# Designing a minibinder for the allophycocyanin alpha-B chain

The target is the bacterial allophycocyanin alpha-B chain.

Target sequence: MSLITELILNADSEARYPAPKEIRIFQDFLKTGERRIRIAKTLAENEQRIVQNGSARFWERCPNTPSNSGNERKTASCQRDQGWYVRLIAYSILAGSERPLEEIGTFGIKEMYNNLEIPIRNIAECMRCLKEEAMSLMSEEDGAEVAPYFDLIINSLS

Starting binder: SRKKRARKILRVAIRILRRLARDDPELQEKLEEAENASDEELEEAAEIVEDVIEQLRSSGQSPLVQPLFDKLDDLVEAAYEVLDSDD

All structures and binding outcomes here are computed predictions, not laboratory measurements.

## Around the target's Phe107 and Trp84

Round 1. What does R19E+D70I do to the starting binder?

Prediction: Computed binding goes down. The binder's Arg19 lay against the target's Glu103 and Phe107; glutamate keeps only Phe107, perhaps repelled by Glu103. Ile70 touches the target's Arg80 but cannot form the aspartate's salt bridge.

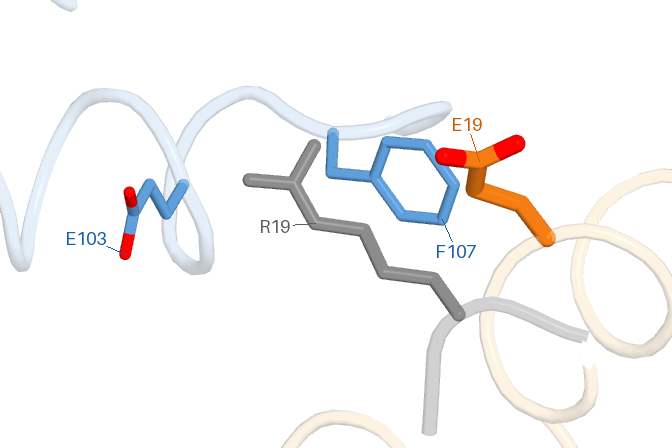
R19E beside Glu103 and Phe107, with the old side chain gray, the new one orange and target residues blue. The close-ups each come from a single predicted structure, whose polar contacts are dashed; the description keeps to bonds found in a majority of the models.

Round 2. How does R19L+L64Y compare with the start?

Prediction: It ranks lower. Leu19 has no stable hold on the target. Tyr64 reaches the target's Pro100 and Met1 backbone and keeps Tyr91, but gives up leucine's Leu88 contact and backbone hydrogen bond to Trp84. The ring may be too bulky here.

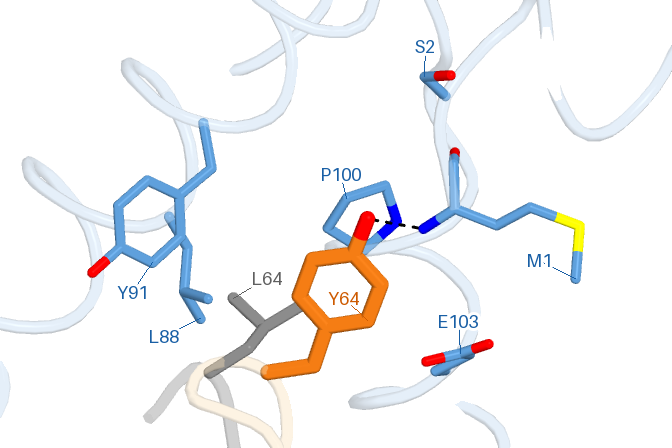
L64Y near the target's Met1, Leu88, Tyr91 and Pro100, with the old binder overlaid on the new pose.

Round 3. What about R5Y+L68K?

Prediction: The pair is neutral, so the start remains the incumbent. Tyr5 forfeits arginine's salt bridge to the target's Glu117. Lys68 stays against the target's Trp84 and adds hydrogen bonds to the backbone of Ile104, Gly105 and Phe107. Gain and loss may cancel.

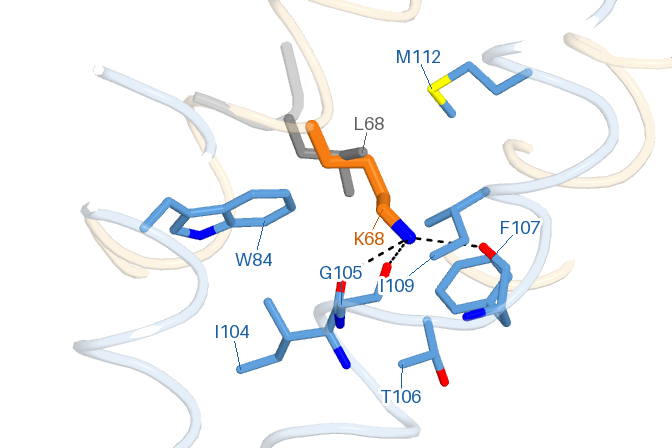
L68K among the target's Trp84, Ile104, Gly105 and Phe107.

Round 4. Where does R15K+R19H rank?

Prediction: Higher, making it the new incumbent. Like arginine, Lys15 lies against the target's Phe107 and pairs with Glu111. His19 retains Glu103 and Phe107 and adds a hydrogen bond to the Glu103 backbone, a plausible source of the gain, although the mutations are not tested separately.

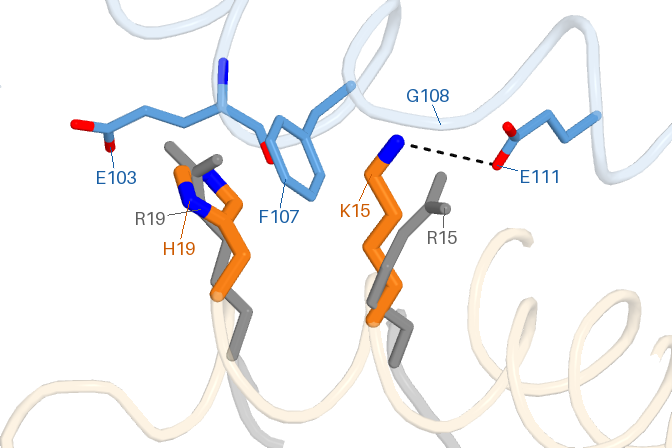
R15K+R19H facing the target's Glu103, Phe107 and Glu111.

Round 5. How does the new incumbent respond to V65A+P67M?

Prediction: Binding is weaker. Positions 65 and 67 still meet the target's Ile104 and Trp84, respectively, but the binder's Leu64 loses Leu88 and its backbone bond to Trp84. Shrinking valine or replacing rigid proline may reseat this end of helix 4.

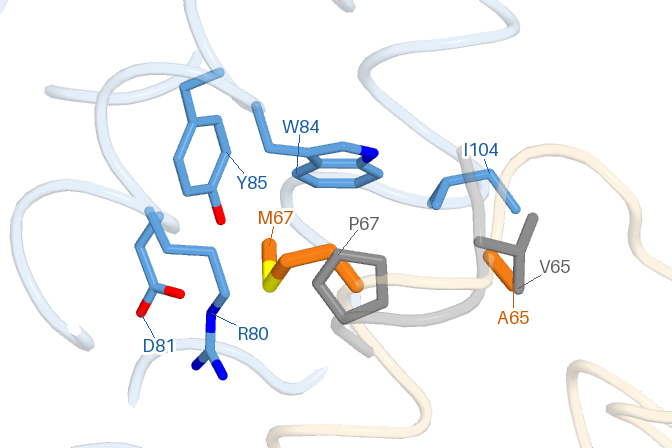
V65A+P67M near the target's Trp84 and Ile104.

## Along the target's Met112 and Asn115

Round 6. Does R5S+L72M shift the ranking?

Prediction: It stays about level, and neither mutation is kept. Ser5 drops arginine's hydrogen bond to the target's Asn115, while Met72 reaches the target's Met112, which leucine did not reliably touch. An extra hydrophobic contact need not bring a net gain.

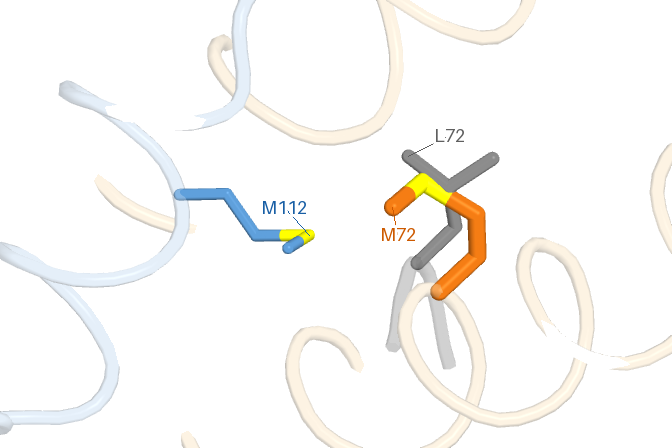
L72M next to the target's Met112.

Round 7. What follows from I16V+H19F?

Prediction: Computed binding falls. The shorter Val16 keeps the target's Met112 but loses Gly108. Phe19 still meets Phe107, yet its ring cannot donate histidine's hydrogen bond to Glu103. Position 19 may need polarity as well as a flat surface.

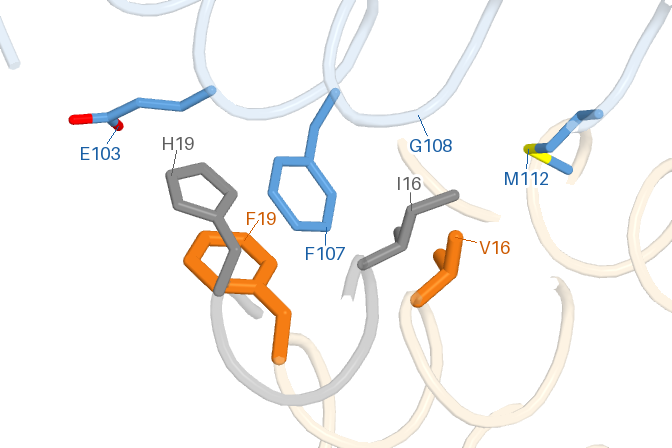
I16V+H19F beside the target's Glu103, Phe107, Gly108 and Met112.

Round 8. How does N36D+K71R fare?

Prediction: It ranks better and becomes the incumbent. Position 36 has no lasting target contact before or after. Arg71 preserves lysine's Met112 contact and salt bridge to the target's Asp81, and now also rests against that aspartate. Its broad charged tip may fit better, despite the target's positive Arg80 nearby.

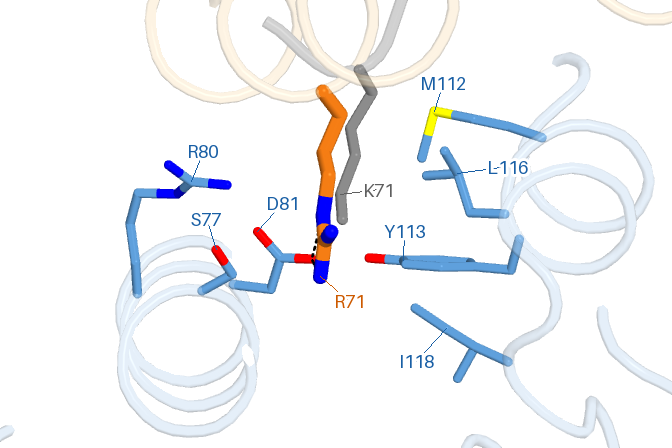
K71R among the target's Arg80, Asp81 and Met112.

Round 9. What is the effect of K8E+A78L?

Prediction: Computed binding goes up, and both mutations carry forward. Glu8 only grazes the target's Asn115, as lysine did, and Leu78 newly brushes the same residue. Such faint contacts do not explain the gain.

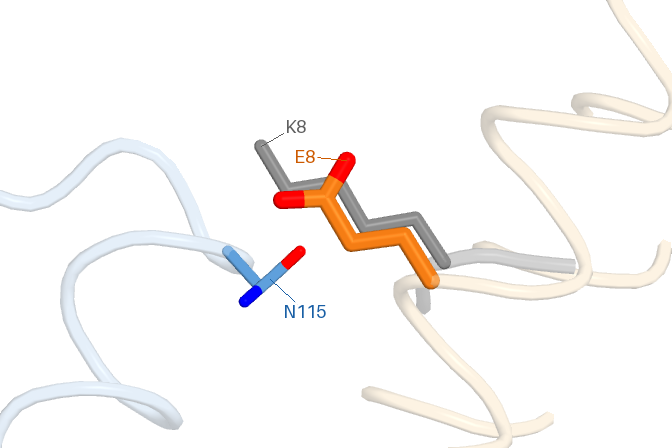
K8E near the target's Asn115.

Round 10. And I16Q+H19R?

Prediction: The rank is essentially unchanged, and the incumbent stays. Gln16 keeps the target's Met112 and trades Gly108 for Phe107, hydrogen bonding to its backbone. Arg19, like histidine, bonds to the Glu103 backbone and touches Phe107, suggesting that either donor can serve.

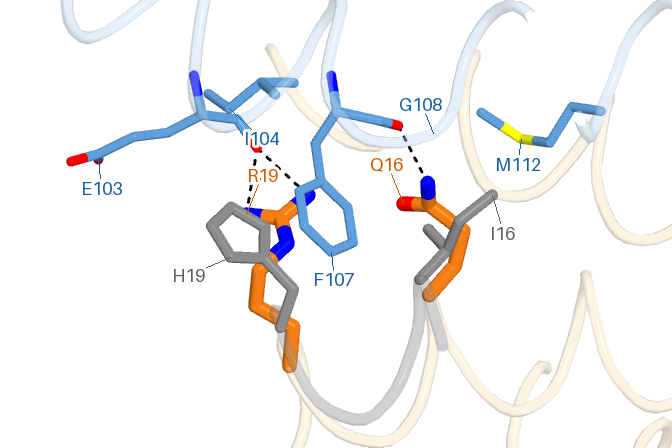
I16Q+H19R facing the target's Glu103, Phe107, Gly108 and Met112.

## The target's charged side chains at Arg80, Asp81 and Glu103

Round 11. What happens with P67V+R71E?

Prediction: Binding is far weaker. Val67 touches the target's Arg80 and Trp84, just as proline did. Glu71 forms a salt bridge with Arg80, but replaces the one to Asp81 with a like-charge encounter. That reversal probably costs more than the new pairing returns.

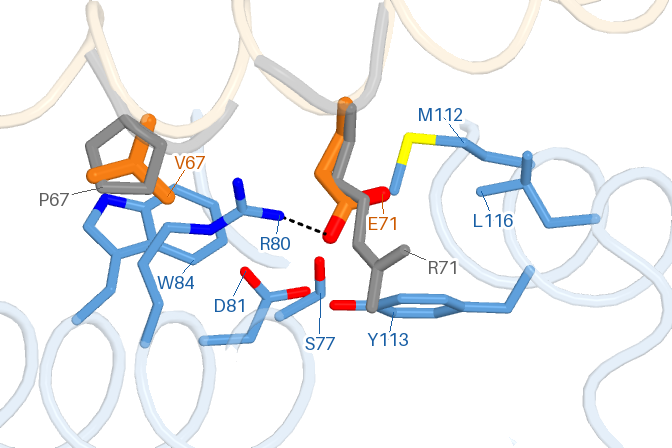
P67V+R71E around the target's Arg80, Asp81, Trp84 and Met112.

Round 12. Where does I9L+D70A land?

Prediction: It ranks higher and takes over as incumbent. Leu9 settles against the target's Asn115, which isoleucine only skimmed, and the binder's Arg11 gains a salt bridge to Glu111. Ala70 gives up aspartate's bridge to the target's Arg80, so that pairing appears dispensable.

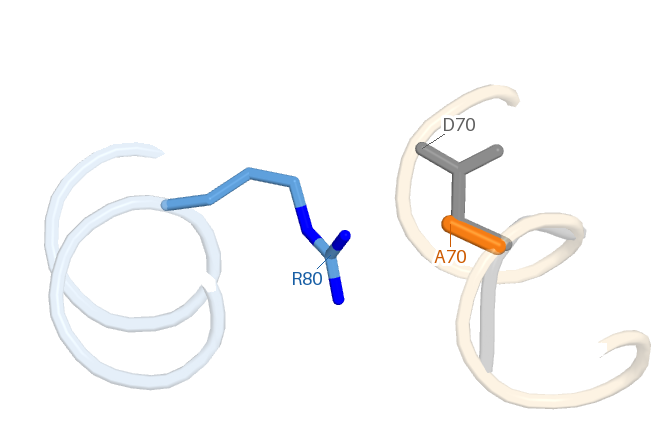
D70A beside the target's Arg80.

Round 13. What does R71H+E77V bring?

Prediction: The pair is deleterious. His71 hydrogen bonds to the target's Arg80 and Asp81 but, being largely uncharged, lacks arginine's salt bridge. The binder's Val77 also loses glutamate's bridge to the target's Arg73. Either loss could be responsible.

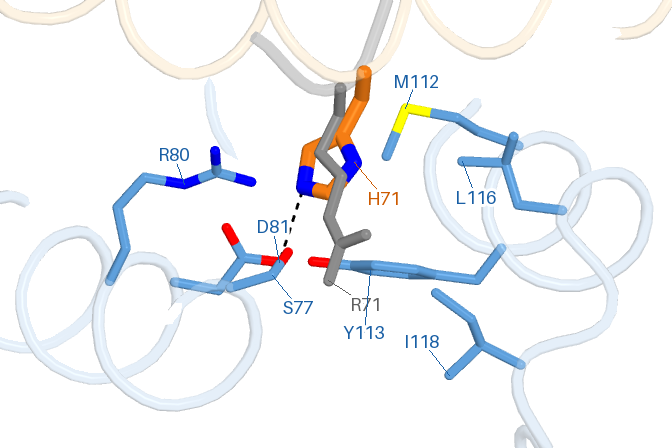
R71H near the target's Arg80, Asp81 and Met112.

Round 14. How does L9I+R71M compare?

Prediction: It ranks far worse. Ile9 still contacts the target's Asn115, though the binder's Arg11 parts from Glu111. Met71 lies against the target's Asp81, Trp84 and Met112 with no charge to offer. Together with rounds 11 and 13, this suggests that Asp81 needs a positive partner.

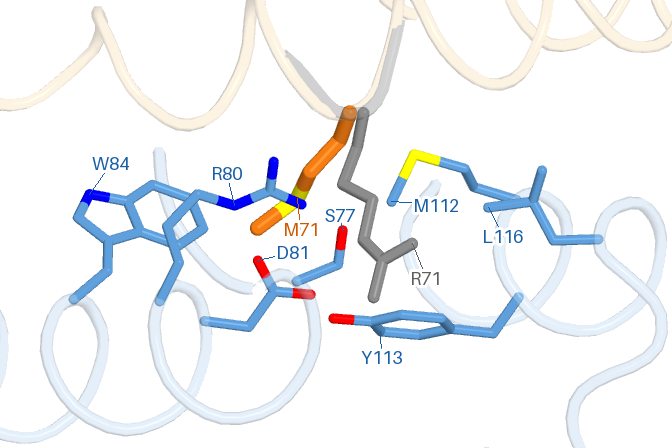
R71M among the target's Asp81, Trp84 and Met112.

Round 15. What comes of R22K+D86P?

Prediction: The mutations are neutral and are not kept. Lys22, in a binder loop, preserves arginine's salt bridge to the target's Glu103, so either positive residue seems adequate. Position 86 makes no persistent target contact in either form.

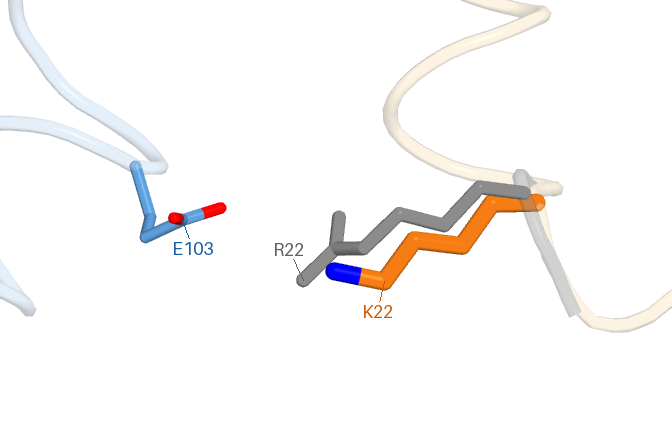
R22K next to the target's Glu103.

## The interface as a whole

The best design is that of round 12, carrying K8E+I9L+R15K+R19H+N36D+D70A+K71R+A78L. It ranks far above the start, and its interface is predicted with confidence.

Final binder: SRKKRARELLRVAIKILRHLARDDPELQEKLEEAEDASDEELEEAAEIVEDVIEQLRSSGQSPLVQPLFARLDDLVELAYEVLDSDD

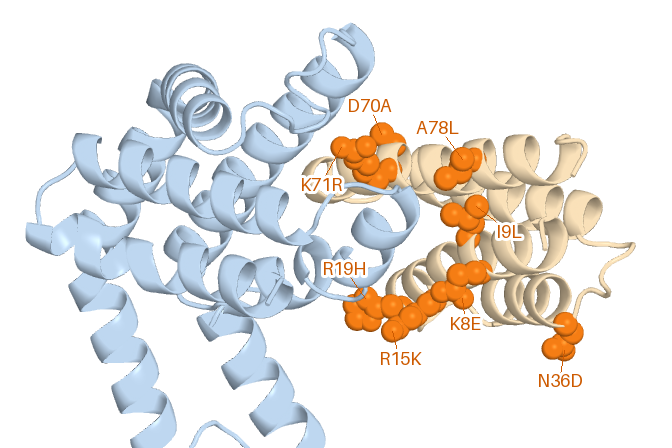
The final complex, with the target pale blue, the binder pale orange and side chains that differ from the start as orange spheres.

What does this target want? Because mutations came in pairs, each preference is an inference, but the predictions favor positive side chains facing its acidic residues. The strongest case is the binder's Arg71 against Asp81. Binder positions 11 and 15 likewise pair with Glu111, 22 with Glu103, and 5 with Glu117. Position 19 suits a hydrogen-bond donor, histidine or arginine, that can also lie against Phe107.

Nonpolar side chains carry much of the rest. On helix 1, Leu9 meets the target's Asn115, and Val12 and Ile16 meet Met112. On helix 4, Leu64, Val65, Pro67 and Leu68 cover the target's Trp84, Leu88, Tyr91 and Ile104, while Leu75 covers Met112 and Leu116. Position 70 needs no charge.

The predictions argue against acidic or uncharged residues at 71, acidic or purely hydrophobic ones at 19, and changes that pull Leu64 away from the target's Trp84 and Leu88.